# A helical minibinder against a VapC family toxin

A lone tryptophan sits in a loop at this binding site, in a surface rich in glutamates. The target is a type II toxin-antitoxin system VapC family toxin from a Nitrososphaerota archaeon, and the binder is a 63-residue minibinder.

Target sequence: MADSGRDQEHLGIDTNVLVAYLDNEHPLHPETSSLSRKSAAFCPTVIHEAYHTLVFKMKWDKQEASEVLTEVIADENNAFVNQTVRTTKVGLNMSVGHGLGGRDSLILATYLSAGLKNFLTYDKALLSLRVASYGKNSLRIRHP

Starting binder: MENLTEEERAEKAHAIRRILIALYKLGVRVTIGERNVLYDQHKAEFTLAQLRVLAAALEAMAQ

Modelled complex:
Amino acid sequence: MADSGRDQEHLGIDTNVLVAYLDNEHPLHPETSSLSRKSAAFCPTVIHEAYHTLVFKMKWDKQEASEVLTEVIADENNAFVNQTVRTTKVGLNMSVGHGLGGRDSLILATYLSAGLKNFLTYDKALLSLRVASYGKNSLRIRHP
Amino acid sequence: MENLTEEERAEKAHAIRRILIALYKLGVRVTIGERNVLYDQHKAEFTLAQLRVLAAALEAMAQ
């Protein structure tokens, strides 16, 4: 991809980290404080899951969640990483080859295909993998 | 410093979010990090009753 080298420094964000960052009342919000000084990357799966979590678990109004997530996407310091037919197929291959759930494999495939080097999550199962790889690309799985 | 029940803390959080969304509709543009700072400032500076009055006023202006 033409811009993958410039996006390599963006931190790929999992849904649970994004929700903790956006909701000041979230118990893990303090752990996300450094994200305000860093460039992040998001994909459609993460944005849609964050909407669901904010509205149905955190009881945000739908308009509130929609507007805040639109601001996340519009922030010029962040990257929005699209999902294509090609990245979807990569995710399916990773799910079969590495024993990952379909949701996890799609997110990892998206960030891997974009050339990202780091992925932030609270998910213990993902953290136990330490690294996800596809071809020559690798993605470190880290706690925030 | 207010002594707040869990329900009142949730209502305070909701009132602050109403304020921030109304400010955005009125043309105030901030990063998410700046939004988080504004949230904490409003939480520290105002009571629930004050936040509700402010939210209602800003929402009326943003219509």
């Amino acid at each position: 991809m033409a811009d993958s080298g410039r996006d390599q420094e963006h931190l790929g964000i999992d849904t649970n980290v994004l929700v903790a960052y956006l909701d000041n009342e979230h118990p893990l919000h303090p752990e996300t404080s450094s994200l305000s000084r860093k460039s992040a990357a998001f994909c459609p799966t993460v944005i849609h899951e964050a909407y669901h979590t904010l509205v149905f678990k955190m009881k945000w109004d739908k308009q509130e969640a929609s507007e805040v997530l639109t601001e996340v996407i519009a922030d010029e310091n962040n990257a929005f990483v699209n999902q294509t037919v090609r990245t979807t197929k990569v995710g399916l291959n990773m799910s079969v080859g590495h024993g990952l759930g379909g949701r996890d494999s799609l997110i990892l495939a998206t960030y891997l295909s974009a050339g990202l080097k780091n992925f932030l999550t609270y998910d213990k199962a993902l953290l136990s993998l330490r690294v996800a790889s596809y071809g020559k690309n690798s993605l470190r799985i880290r706690h925030p | 410093m207010e002594n707040l029940t869990e329900e009142e803390r949730a209502e305070k959080a909701h009132a602050i979010r109403r304020i921030l969304i109304a400010l955005y509709k009125l043309g105030v543009r901030v990063t998410i990090g700046e939004r988080n700072v504004l949230y904490d400032q409003h939480k520290a500076e105002f009571t629930l009753a004050q936040l509700r009055v402010l939210a209602a006023a800003l929402e009326a202006m943003a219509q």

All structures and binding outcomes here are computed predictions, untested by experiment.

Binder helix 1 lies along an acidic target helix. Its H14 hydrogen-bonds to target E64, while R17 rests against target W60 and forms a salt bridge with E64. Further along, binder I21 contacts target E64 and E67, binder Y24 meets target E71, and binder K25 pairs with target E67.

On binder helix 2, I32 nestles against target Y21, L22 and V72. Binder N36, Y39, D40 and K43 make polar contacts around the target loop carrying N24 and E25. Each variant is built from and compared with the working design, meaning the best one so far.

## The target's acidic helix and nearby loop

In the R18E variant, the binder's predicted hold on the target is much weaker. R18, on binder helix 1, only grazes target E64, yet with glutamate there no reliable bound arrangement emerges. A likely reason is that the mutation turns attraction to an acidic surface into repulsion.

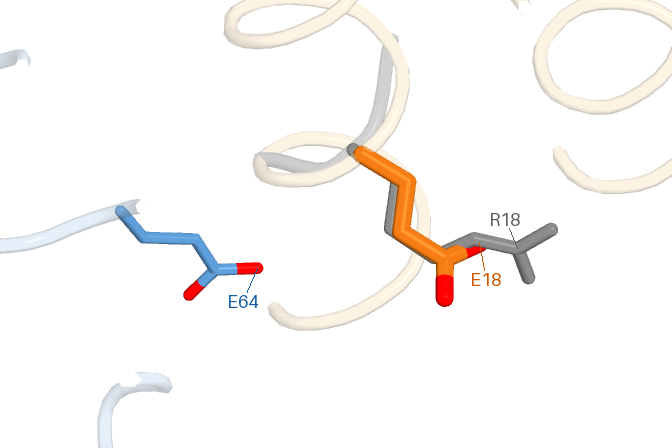
Binder R18E near target E64, overlaid on the earlier pose, with the old side chain gray, the new one orange and the target's residues blue. These views use one predicted model apiece and draw its polar contacts as dashes; the text counts only contacts that most of the models share.

Here is the call for R18L: predicted binding is sharply down. Leucine brings no negative charge toward target E64, but the binder again lacks a dependable placement. This suggests that losing arginine's positive charge is costly in itself.

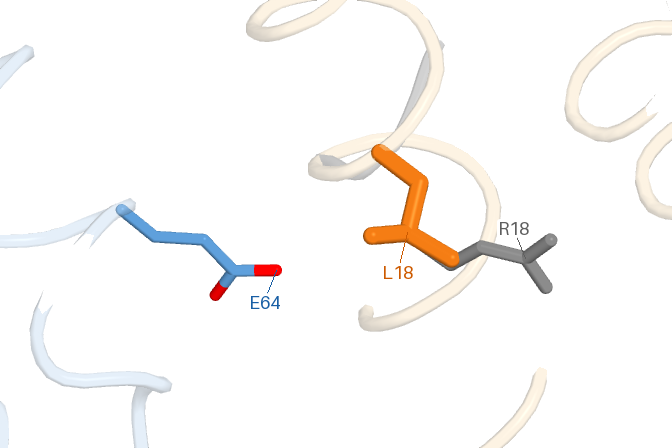
Binder R18L overlaid on the earlier pose, beside target E64.

Given A13I/Y39H, binding is expected to be greatly diminished. Binder A13, on helix 1, just brushes target E25, whereas binder Y39 lies against target N24 and E25 and hydrogen-bonds to the latter. The variant has no convincing docked position. Added bulk at 13 or shorter reach at 39 could be responsible, and the pair cannot tell us which.

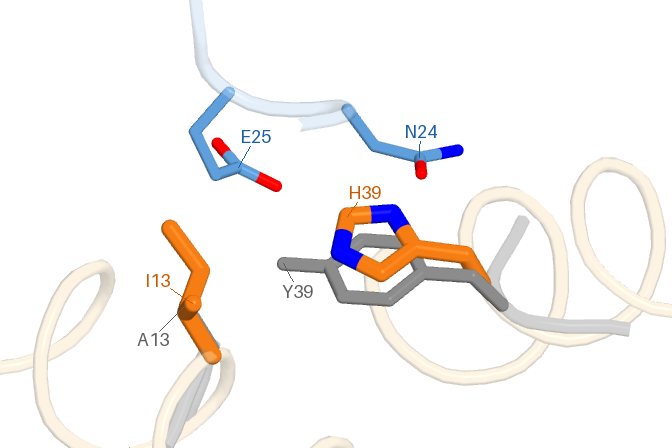
Binder A13I/Y39H overlaid on the earlier pose, with target N24 and E25.

## The binder's periphery and loop-facing side

The predicted binding verdict for L23R in the binder is an improvement. This helix 1 position makes no lasting contact with the target as either leucine or arginine, so contacts do not explain the gain. Extra positive charge may suit the acidic site from a distance. L23R joins the working design.

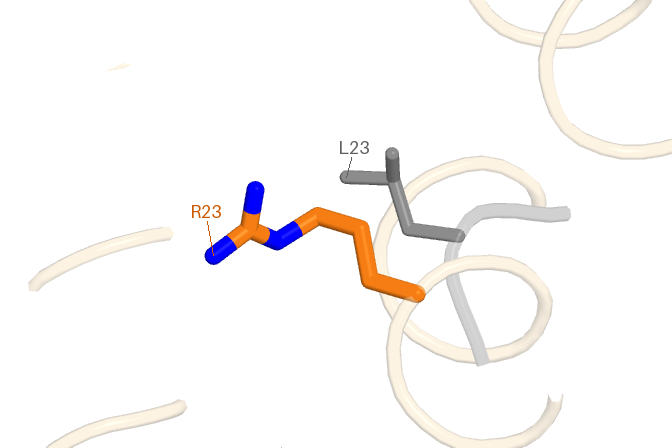
Binder L23R, with no target residue near enough to draw.

The computed effect of D40Y on affinity is strongly detrimental. Binder D40 hydrogen-bonds to target N24, and with tyrosine the complex can no longer be modelled with confidence. A bulky ring is probably a poor substitute for a short hydrogen-bond acceptor against this loop.

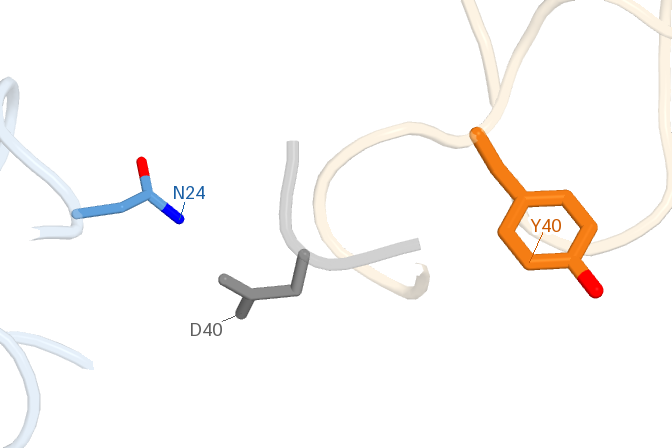
Binder D40Y overlaid on the earlier pose, beside target N24.

With R18H/Y39F, the binder's modelled grip is far weaker. Histidine gives up most of the charge near target E64, and phenylalanine lacks the hydroxyl that can bond to target E25. No trustworthy pose remains. Other replacements of binder R18 are damaging alone, so we cannot pin this loss on the hydroxyl.

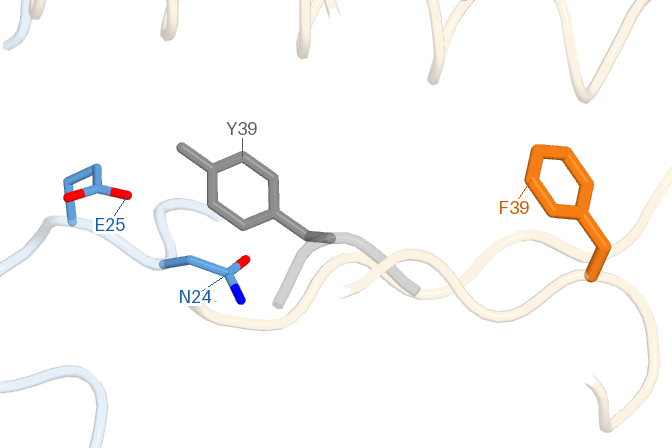
The binder's Y39F mutation overlaid on the earlier pose, with target N24 and E25.

For V28N/A57E, the call is that predicted binding is up. Position 28 lies in a binder loop and position 57 in helix 3, and neither keeps contact with the target before or after. The polar replacements might favor the binder's own fold, but their separate contributions are unknown. Both are carried forward alongside L23R.

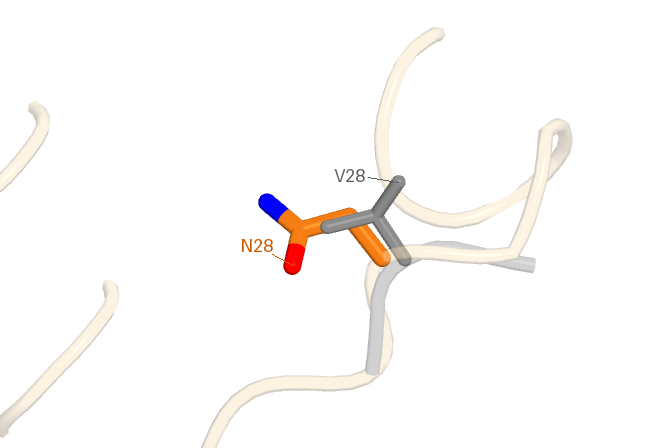
The binder's V28N mutation, with no target residue within drawing range.

## Around the target's glutamates

Given R18E on this updated working design, we expect diminished binding from the prediction. This time a pose is available to inspect: where arginine skims target E64, glutamate presses against it, bringing like charges together. Binder R17 gains packing against E64 and binder G33 gains a backbone hydrogen bond to target Y21, but these apparently fail to offset the charge reversal.

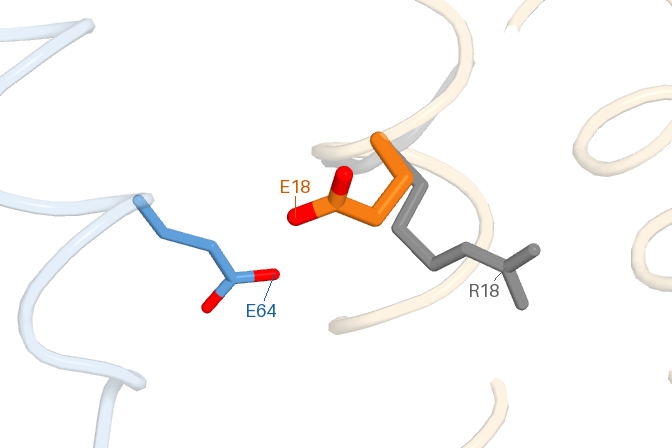
Binder R18E next to target E64.

The verdict on Y39K is that predicted binding worsens severely. Tyrosine supplies both packing and a hydrogen bond at the target's N24 and E25, while the lysine variant finds no well-defined pose. Lysine could in principle pair with E25, so complementary charge seems unable to replace the tyrosine's shape.

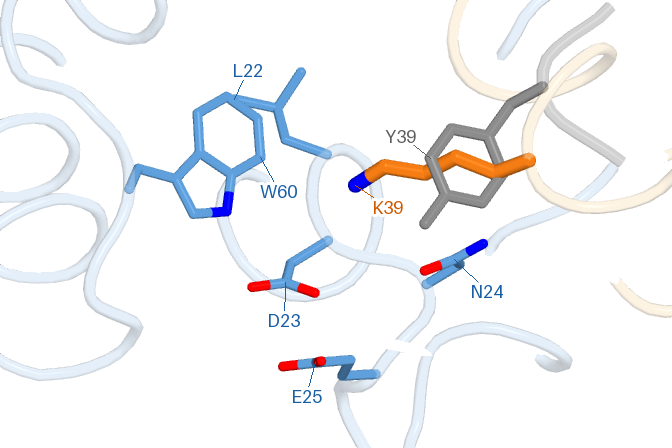
Binder Y39K among target L22, D23, N24, E25 and W60.

The expected effect of H14S on affinity is beneficial. In the working design, binder H14 both leans on target E64 and hydrogen-bonds to it. Serine keeps just the hydrogen bond, and binder R18 now settles against E64. The smaller side chain plausibly makes room for that arginine. H14S enters the working design.

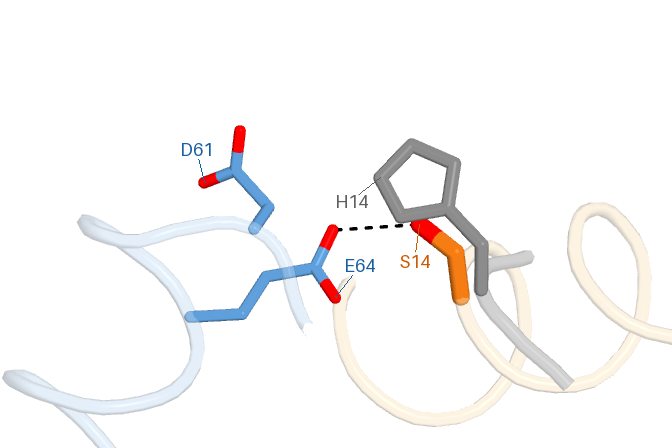
Binder H14S with target D61 and E64.

In the R35K variant, the predicted hold is essentially unchanged. R35, on binder helix 2, makes only glancing contact with target V68, whereas lysine forms a salt bridge with target E71. An exposed ion pair may gain little over contact with water, and both side chains carry the same charge. The working design keeps R35.

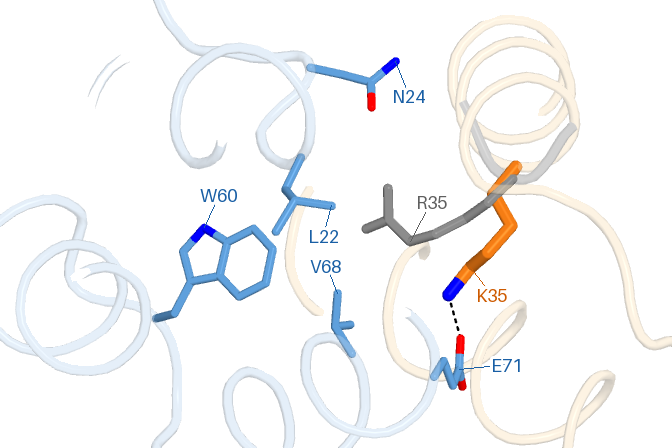
Binder R35K with target L22, N24, W60, V68 and E71.

The call for K43L is that modelled binding falls steeply. K43, on binder helix 2, forms a salt bridge with target E25. Leucine cannot do so, and the binder's placement becomes uncertain, suggesting that this ion pair helps fasten the helix to the target loop.

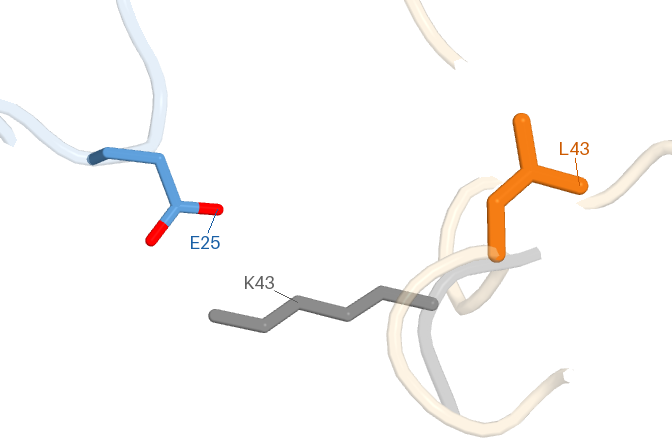
Binder K43L overlaid on the earlier pose, beside target E25.

## Packing positions and their charged neighbors

Given I32V, binding is expected to be about the same. In the working design, binder I32 touches target Y21 and V72 and makes a backbone hydrogen bond to target D75. Valine instead sits against target Y21 and L22. This hydrophobic patch seems to accept either branched side chain, and I32 stays.

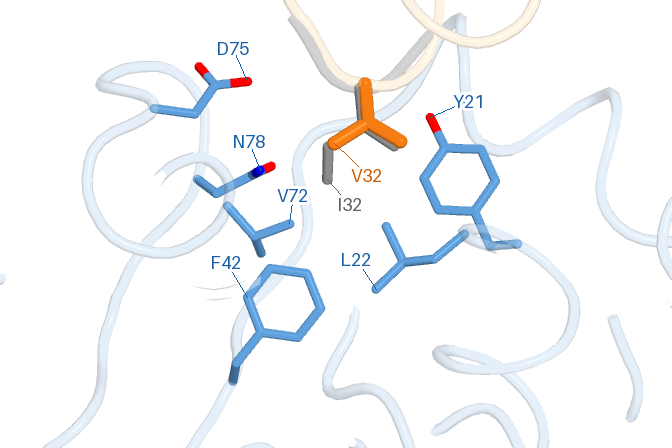
Binder I32V amid target Y21, L22, F42, V72, D75 and N78.

For I21L in the binder, the computed verdict is much worse binding. Isoleucine on helix 1 spans target E64, E67 and V68, but leucine reaches only the glutamates. Binder S14 and R18 lose their contacts with target E64, although R17 gains packing there and binder Y24 gains a hydrogen bond to target E71. Simply moving a side-chain branch appears to change how the helix sits.

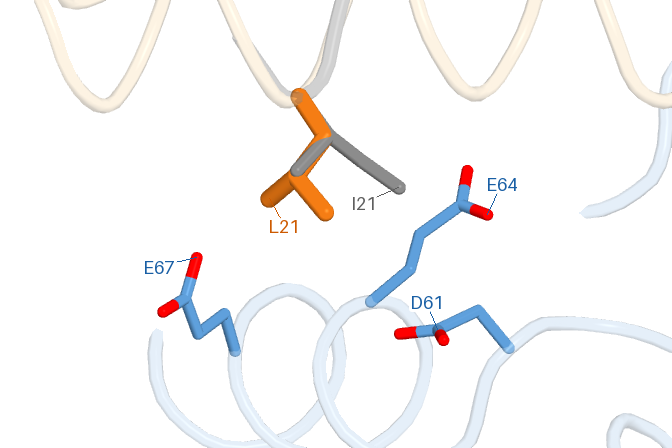
Binder I21L with target D61, E64 and E67, the old binder overlaid on the new pose.

The predicted effect of R35L on affinity is heavily detrimental. A marginal contact with target V68 gives way to an equally marginal one with target E71, which hardly explains the loss. Since lysine is tolerated here, positive charge is probably what matters.

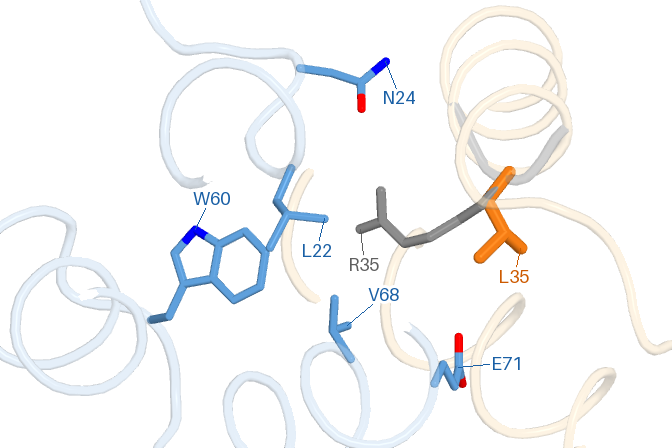
Binder R35L with target L22, N24, W60, V68 and E71.

In the I21H variant, the binder's computed hold is far weaker. Histidine contacts target Q63 and E64 and hydrogen-bonds to E67, but leaves V68. Binder S14 and R18 disengage from target E64, and binder K25 loses its salt bridge. New packing by binder A13, R17 and Y24 does not compensate, again pointing to the importance of isoleucine's fit.

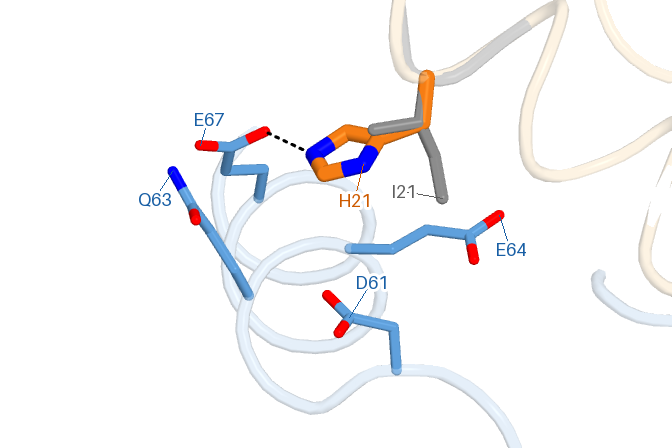
Binder I21H with target D61, Q63, E64 and E67, the old binder overlaid on the new pose.

Here is the call for I21K: predicted binding is down by a wide margin. Lysine trades isoleucine's packing for a salt bridge with target D61. Binder R17 and R35 gain contacts with target E64, but the same S14, R18 and K25 interactions disappear. Even among acidic residues, this position seems to need a particular nonpolar shape.

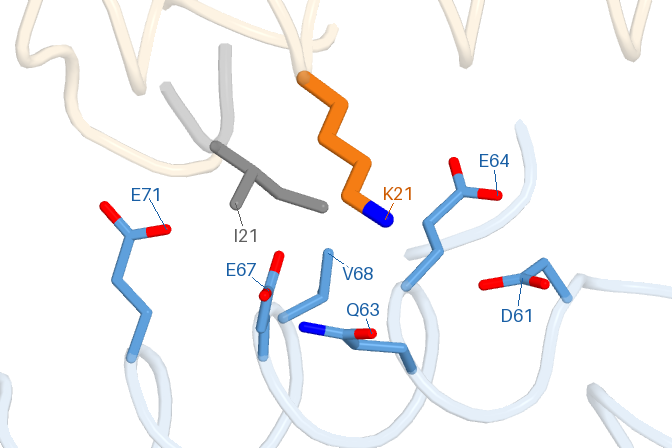
Binder I21K among target D61, Q63, E64, E67, V68 and E71.

Given R17D, the prediction is drastically diminished binding. Binder R17 lies against target W60 while pairing with target E64, and the aspartate variant yields no credible complex. Aspartate is probably too short to cover the tryptophan, and its charge would repel the glutamate.

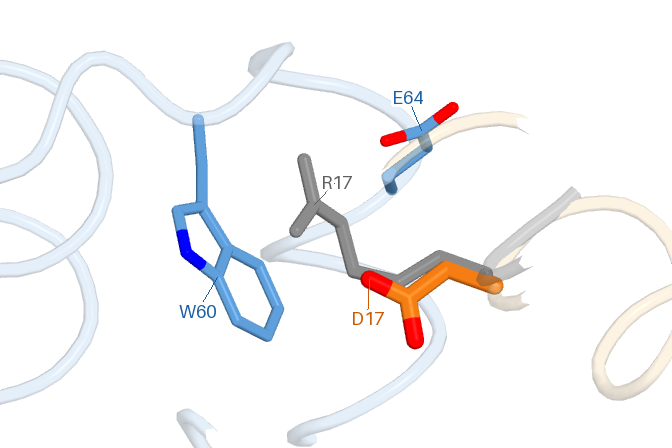
Binder R17D with target W60 and E64.

The modelled verdict for K43E is worse binding. The salt bridge to target E25 disappears, the new glutamate finds no stable partner, and binder Y39 loses its packing against E25. As with leucine here, the missing positive charge is a likely cause, though the contacts do not explain why glutamate costs less.

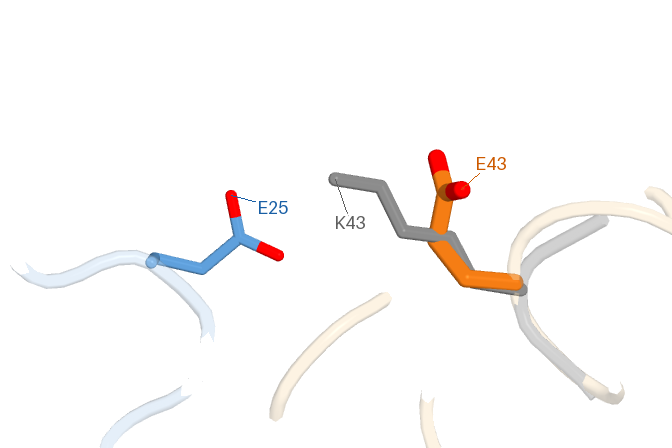
Binder K43E with target E25.

## The whole interface

The best design overall carries H14S/L23R/V28N/A57E. Its predicted binding is far better than that of the starting design, and its interface is modelled with confidence.

Final binder: MENLTEEERAEKASAIRRILIARYKLGNRVTIGERNVLYDQHKAEFTLAQLRVLAAELEAMAQ

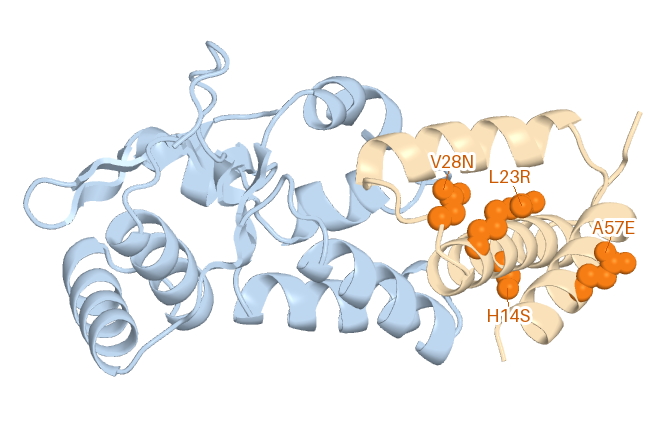
The final complex, with the target pale blue, the binder pale orange and side chains that differ from the start as orange spheres.

On binder helix 1, the predictions favor arginine at 17 against target W60 and E64, isoleucine at 21 reaching target V68, and a small hydrogen-bonding residue at 14. On helix 2, they favor isoleucine or valine at 32, with tyrosine at 39, aspartate at 40 and lysine at 43 facing target N24 and E25. Binder Y24, K25 and N36 also make contacts, but no variant tests them.

The predictions also favor positive charge at binder positions 18 and 35, despite modest direct contact, and polar or charged residues away from the interface, at 23 and jointly at 28 and 57. They argue against removing or reversing the positive charges facing this acidic site, and against trading the fit of binder I21 or Y39 for a side chain that merely offers a new polar interaction.